Biochemist: How does a minibinder grip a site where exposed strand backbone, greasy side chains and charged groups sit side by side? The target is Immunity protein 74 from Pelosinus, possibly a single domain of it.

Target sequence: MEVIATTSNLRVEIAGRAANIQGEMLIDGFLAYTDTMKYWEPPYESIQIEERIKAELIRCLIKETKNSNFKIRFN

Starting binder: FNALRRSADNPEPVMVLRDGRTHPGLYAIERDGDRYRALIELADGNQKSATRPSRDAAQQWIDAAAEELLQ

Here is the predicted structure of the unmutated complex.
Amino acid sequence: MEVIATTSNLRVEIAGRAANIQGEMLIDGFLAYTDTMKYWEPPYESIQIEERIKAELIRCLIKETKNSNFKIRFN
Amino acid sequence: FNALRRSADNPEPVMVLRDGRTHPGLYAIERDGDRYRALIELADGNQKSATRPSRDAAQQWIDAAAEELLQ
Repeated sequence: MEVIATTSNLRVEIAGRAANIQGEMLIDGFLAYTDTMKYWEPPYESIQIEERIKAELIRCLIKETKNSNFKIRFN
Repeated sequence: FNALRRSADNPEPVMVLRDGRTHPGLYAIERDGDRYRALIELADGNQKSATRPSRDAAQQWIDAAAEELLQ
């Protein structure tokens, strides 16, 4: 899993697909908006992110970063 | 890092997380005639640039280029 954060966007890549999540970069991390997780990037843009996968992504992003200097949180 | 700050009007922060490590940087997208020039520089001094036909294409290139710079 690879993550790229810009000022207002979090790009997460897993298993050959990427998702864009809107949010806000903070001094110590990123606050992502859960309700913006809807569709994969091209070429999979017609596929909605399943609720089970969305929950797993959220859990993994929080877990992977909670002990780091760049914490990812969801609102 | 400093080079991008001096050469761009509005550099934006970027953070790349890979293998449990954080890699901070800056990027900018500047209009160049009818195209857009994208620049990215990580804190280690590694940098890349490209010219793309739209601002959205330039932003997408930034995301991929940040990953490539860590190789």

Structural biologist: The binder's first strand pairs with a target strand through backbone hydrogen bonds, while its second strand and second helix add side-chain contacts. Every structure and outcome here is computed, not measured. Each candidate is compared with the parent sequence, meaning the best design so far.

Biochemist: In the binder's first strand, Leu17 makes a backbone hydrogen bond with target Val3 and nestles against Val3 and Phe70. Would the L17S candidate bind less well than the parent sequence?

Structural biologist: Yes, it is predicted to bind far less well. No reliable bound arrangement emerges. Small, polar serine probably cannot replace leucine on this hydrophobic patch.

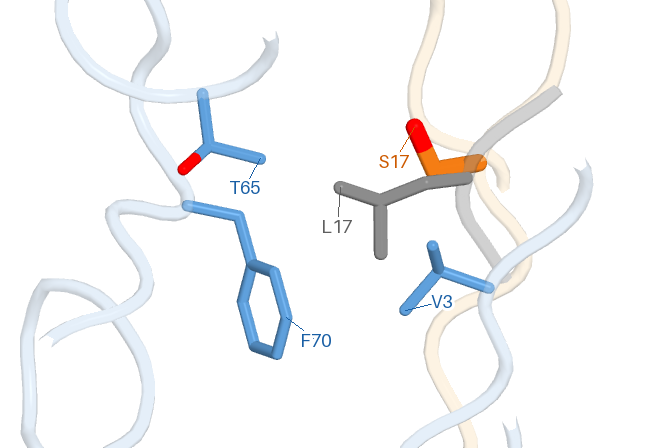
L17S near target Val3, Thr65 and Phe70, with the old side chain gray, the new one orange and target residues blue. The close-ups each come from a single predicted structure, whose polar contacts are dashed; only those that persist from model to model count as bonds in the text.

Biochemist: On the same strand, binder Val14 rests against target Thr6. Is V14G favourable or unfavourable for binding?

Structural biologist: Strongly unfavourable in the prediction, which leaves the binder's placement uncertain. Glycine removes the packing side chain and probably loosens the strand.

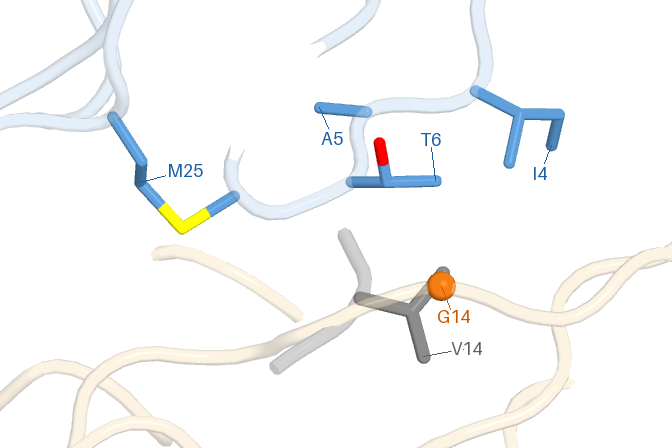
V14G with target Ile4, Ala5, Thr6 and Met25.

Biochemist: Ile29, in the binder's second strand, has no consistent target contact. Would I29K likely compromise the hold?

Structural biologist: Yes, a severe loss is predicted, with no dependable docking. Interface contacts don't explain it; lysine may disturb the binder's own fold.

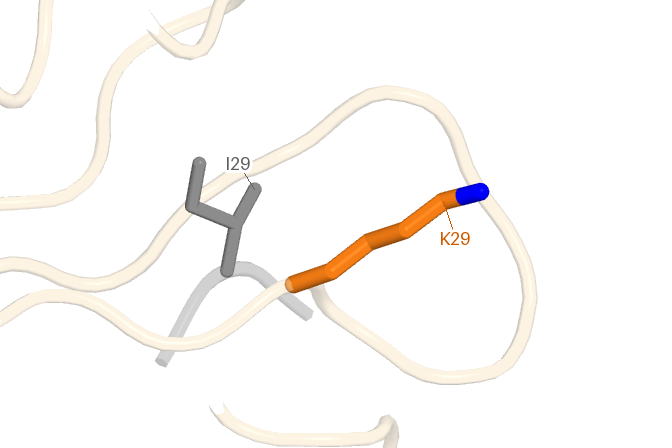
I29K laid onto the parent sequence's pose, with no target residue close enough to draw.

Biochemist: Binder Arg18, in the first strand, lies against target Glu2 and forms a salt bridge with it. Would R18K bind less well?

Structural biologist: No, about as well, by prediction. Lysine keeps the positive charge and both interactions, which probably explains the tolerance. Arginine stays.

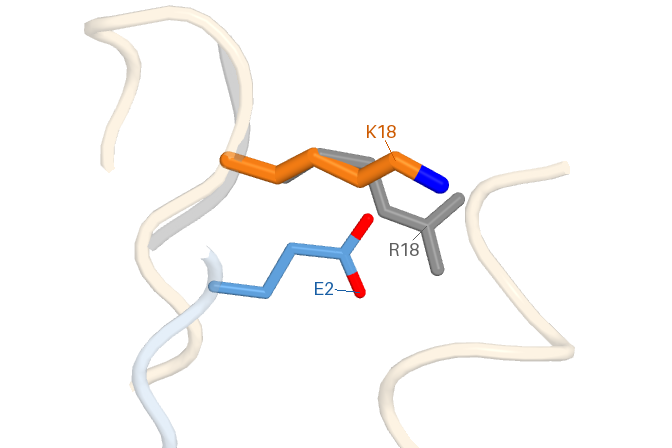
R18K beside target Glu2.

Biochemist: Binder Met15 pairs its backbone with target Ala5 and touches Phe70. Does the first-strand substitution M15G help or hurt?

Structural biologist: It hurts predicted binding badly, and the complex becomes ill-defined. Glycine can still form backbone hydrogen bonds, so lost packing and added flexibility are the likelier causes.

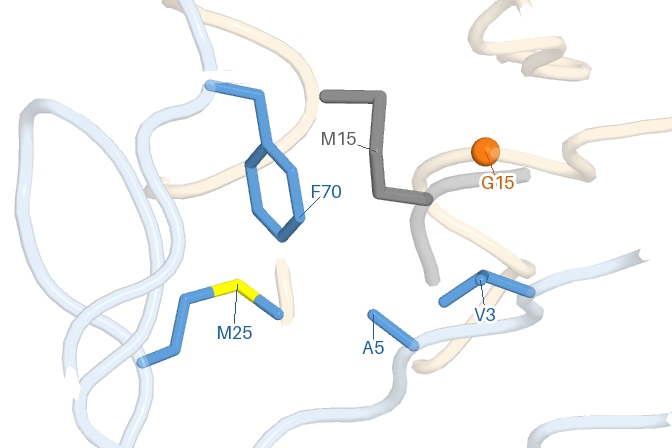
M15G with target Val3, Ala5, Met25 and Phe70.

Biochemist: Next along the binder, Val16 contacts target Ile4. Would V16F weaken the grip?

Structural biologist: Yes, it is expected to weaken greatly. The binder finds no convincing position, perhaps because an aromatic ring is too bulky beside the paired strands.

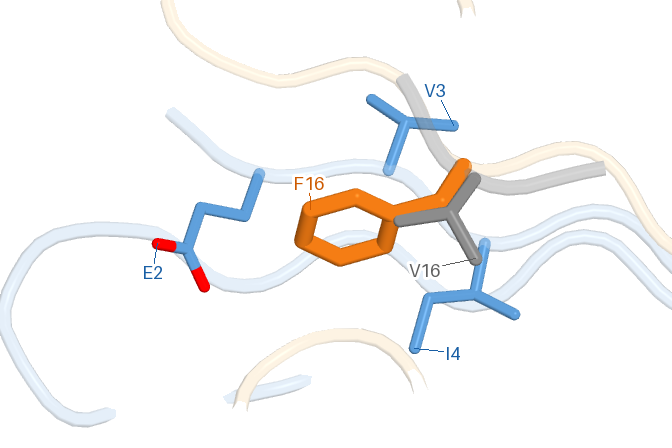
V16F with target Glu2, Val3 and Ile4.

Biochemist: Back at binder Met15, with its contacts to target Ala5 and Phe70, would M15N bind less well?

Structural biologist: Yes, far less well in the prediction, again without a trustworthy placement. Together, glycine and asparagine suggest that this position needs a substantial nonpolar side chain against the target's aromatic ring.

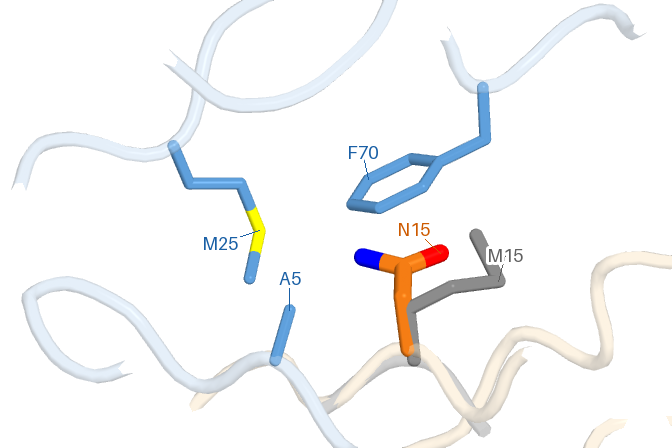
M15N with target Ala5, Met25 and Phe70.

Biochemist: Glu67, in the binder's second helix, touches target Glu2 and lies near Glu13. Is E67I favourable or unfavourable?

Structural biologist: Strongly favourable for predicted binding. Isoleucine packs against target Glu2 and Ile4, although binder Val16 loses its Ile4 contact. The gain plausibly combines relief of repulsion between carboxylates with new hydrophobic packing. E67I enters the parent sequence.

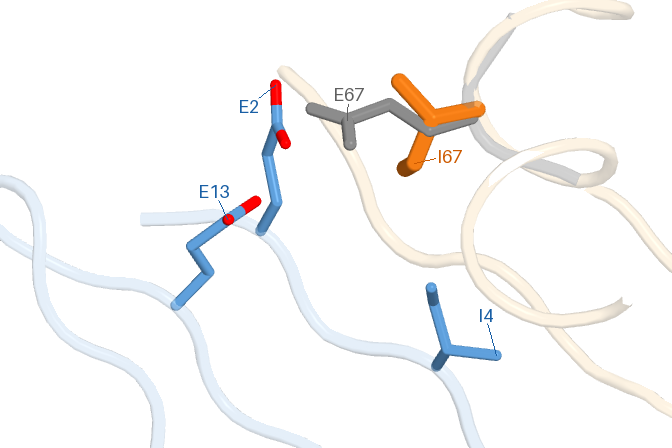
E67I with target Glu2, Ile4 and Glu13.

Biochemist: Pro13, in the binder's first strand, leans on target Met25. Would P13M compromise the hold?

Structural biologist: Yes, the computed hold is much poorer. Methionine still reaches target Met25, so the contacts offer no explanation. Proline's ring may keep the backbone in a useful shape.

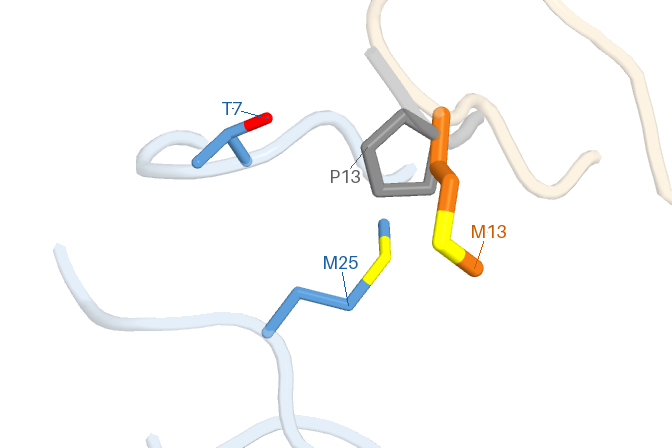
P13M with target Thr7 and Met25.

Biochemist: Binder Leu17 still sits against target Val3 and Phe70. Would L17K bind less well than the parent sequence?

Structural biologist: Yes, predicted binding falls sharply, and no arrangement is credible. Burying a charge among hydrophobic side chains is probably too costly.

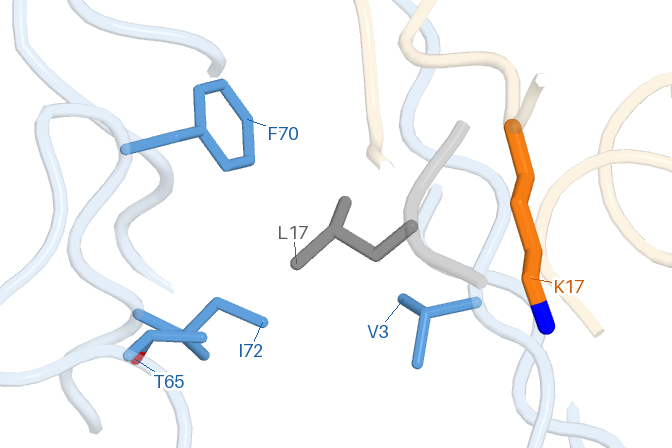
L17K laid onto the parent sequence's pose, with target Val3, Thr65, Phe70 and Ile72.

Biochemist: Is V14I, where the binder's valine meets target Thr6, favourable or unfavourable?

Structural biologist: Favourable, as modelled. Isoleucine keeps target Thr6 and also reaches Ile4, probably because it adds a carbon while retaining the branching that suits a strand. Binder Glu12 loses its hydrogen bond to target Thr7, and binder Arg18 its packing against target Glu2, but V14I is carried forward.

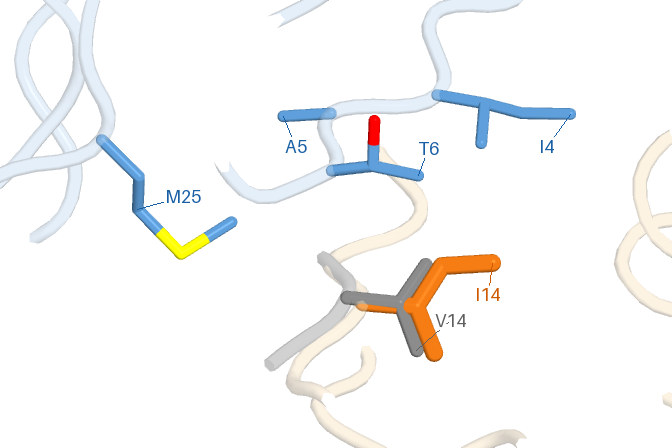
V14I with target Ile4, Ala5, Thr6 and Met25.

Biochemist: Tyr27, in the binder's second strand, also contacts target Thr6. Would Y27Q loosen the hold?

Structural biologist: Yes, a large loss is predicted. Glutamine only grazes Thr6, binder Ile14 loses target Ile4 and Thr6, and binder Arg18 loses its salt bridge. Binder Glu12 and Pro13 gain contacts with target Thr7, apparently without compensating. The ring probably supports the surrounding packing.

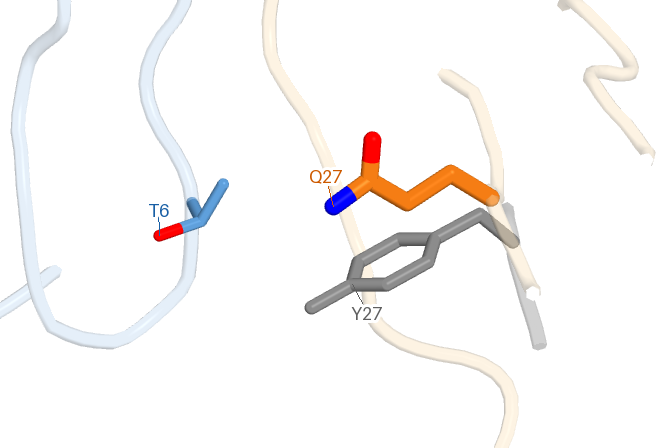
Y27Q beside target Thr6.

Biochemist: Would L17A, replacing the binder's leucine against target Val3 and Phe70, bind less well?

Structural biologist: Yes, it is expected to bind less well. The backbone hydrogen bond to Val3 survives, but packing against both residues disappears. Alanine may be gentler than serine or lysine because it is nonpolar, though those substitutions have different parent sequences.

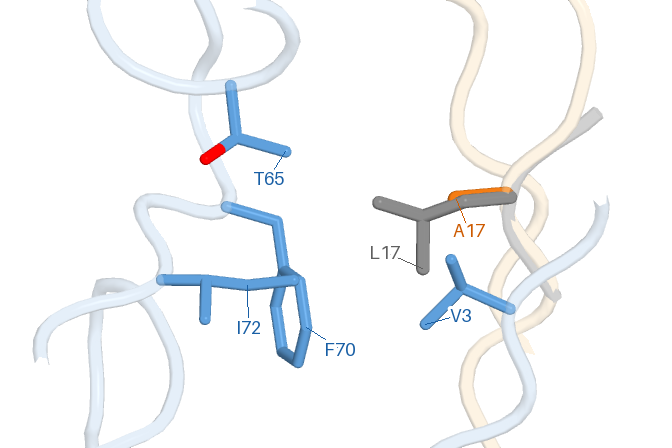
L17A with target Val3, Thr65, Phe70 and Ile72.

Biochemist: Asp63, in the binder's second helix, lies against target Ile4 and Arg11. Does D63N help or hurt?

Structural biologist: Neither; the prediction looks neutral. Asparagine keeps both contacts, suggesting that the negative charge matters little despite the nearby arginine. The parent sequence is unchanged.

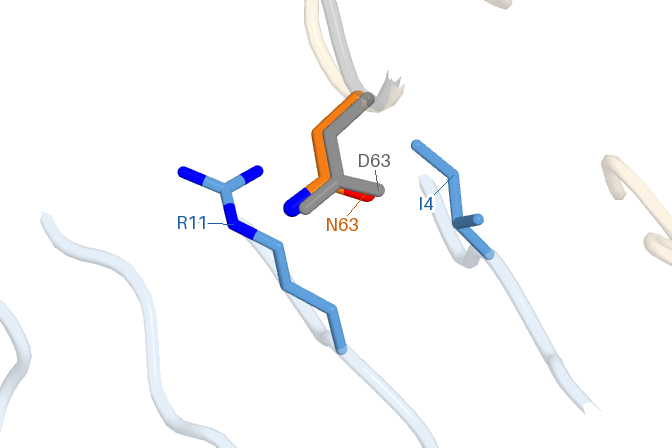
D63N with target Ile4 and Arg11.

Biochemist: Binder Val16 now only brushes target Val3 and Ile4. Would V16S compromise the hold?

Structural biologist: Yes, the modelled hold suffers greatly. Serine makes the same faint contacts, so they don't explain it. Considering phenylalanine too, a compact, branched hydrophobic residue may be needed to support the strand.

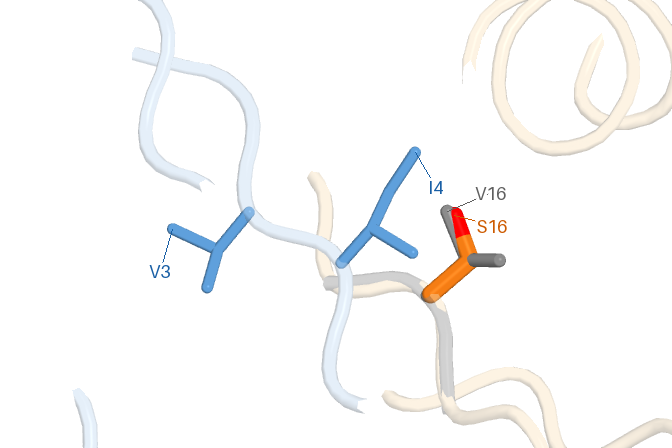
V16S with target Val3 and Ile4.

Biochemist: Returning to binder Asp63, beside target Ile4 and Arg11, would D63Y bind less well?

Structural biologist: No, it is predicted to bind better. Tyrosine touches the same pair, and its broad ring probably covers them more fully. Binder Val16 regains target Ile4, while binder Arg18 loses its salt bridge to target Glu2. D63Y joins the parent sequence.

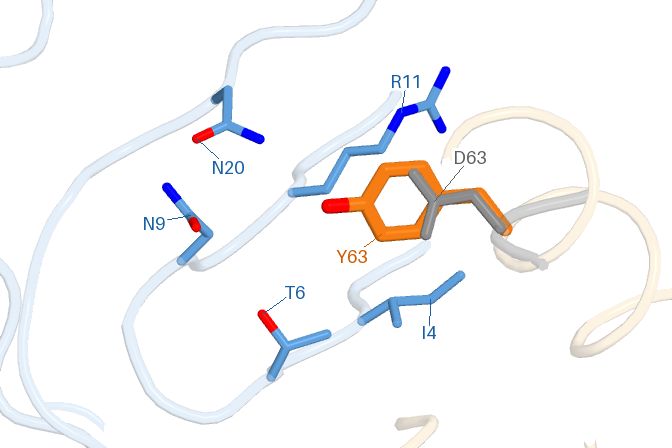
D63Y with target Ile4, Thr6, Asn9, Arg11 and Asn20.

Biochemist: Thr22, in the binder's second strand, hydrogen-bonds to Asn69 in a target loop. Is T22Q favourable or unfavourable?

Structural biologist: Neither; computed binding is about the same. Glutamine bonds to target Ser68 as well as Asn69, but may merely be trading away bonds to water. Threonine stays.

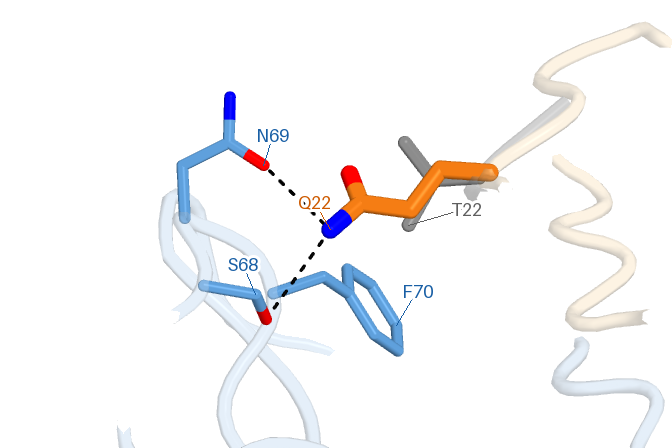
T22Q with target Ser68, Asn69 and Phe70.

Biochemist: In the current parent sequence, first-strand Glu12 again hydrogen-bonds to target Thr7. Would E12N weaken the grip?

Structural biologist: Unlikely; the predicted grip stays about the same. Asparagine makes no persistent target contact, so that bond seems dispensable. The substitution isn't kept.

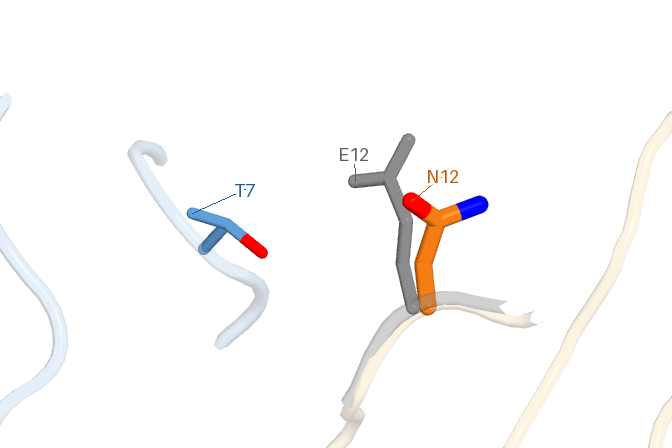
E12N beside target Thr7.

Biochemist: Would Y27F, at the binder's tyrosine against target Thr6, bind less well?

Structural biologist: No, it is expected to bind about as well. Phenylalanine preserves the contact. Set beside glutamine, this suggests that the ring matters and the hydroxyl adds little. Tyrosine remains.

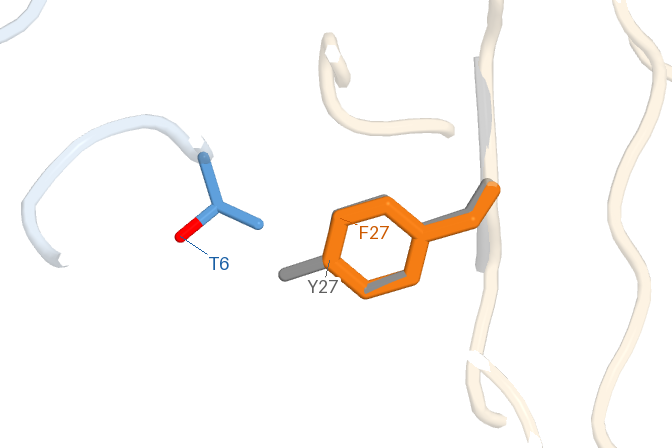
Y27F beside target Thr6.

Biochemist: Which candidate ranks best overall?

Structural biologist: The one combining E67I, V14I and D63Y. Its predicted binding is far better than the starting binder's, and its interface is modelled with confidence.

Final sequence: FNALRRSADNPEPIMVLRDGRTHPGLYAIERDGDRYRALIELADGNQKSATRPSRDAAQQWIYAAAIELLQ

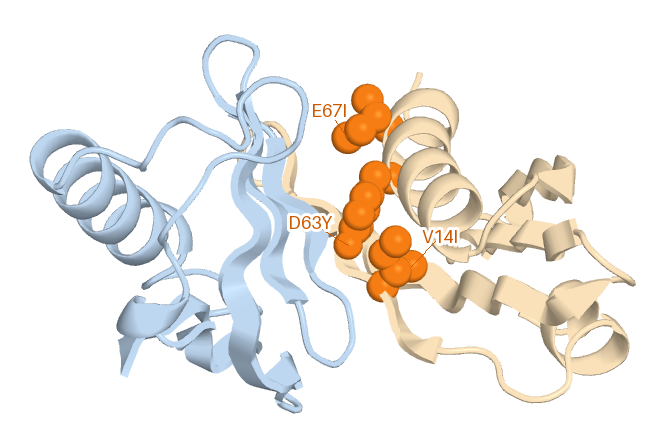
The whole final complex, with the target pale blue, the binder pale orange and side chains that differ from the start as orange spheres.

Biochemist: What does this target want from a binder?

Structural biologist: The predictions favour a strand whose positions 15 and 17 pair with the backbone of target Ala5 and Val3, while sizeable nonpolar side chains there, methionine and leucine, cover target Phe70. Around that core, they favour a binder with proline at 13, isoleucine at 14, compact valine at 16 and an aromatic ring at 27 against target Thr6. On the binder's helix, they prefer Tyr63 and Ile67, both packed against target Ile4. The polar contacts from binder positions 12, 18 and 22 appear more negotiable.

They disfavour glycine at binder positions 14 and 15, polar replacements at 15, 16, 17 and 27, a shortened side chain at 17 and a bulky ring at 16. They also argue against an acid at 67, facing the target's glutamates, and against lysine at 29, even though that position has no steady contact with the target.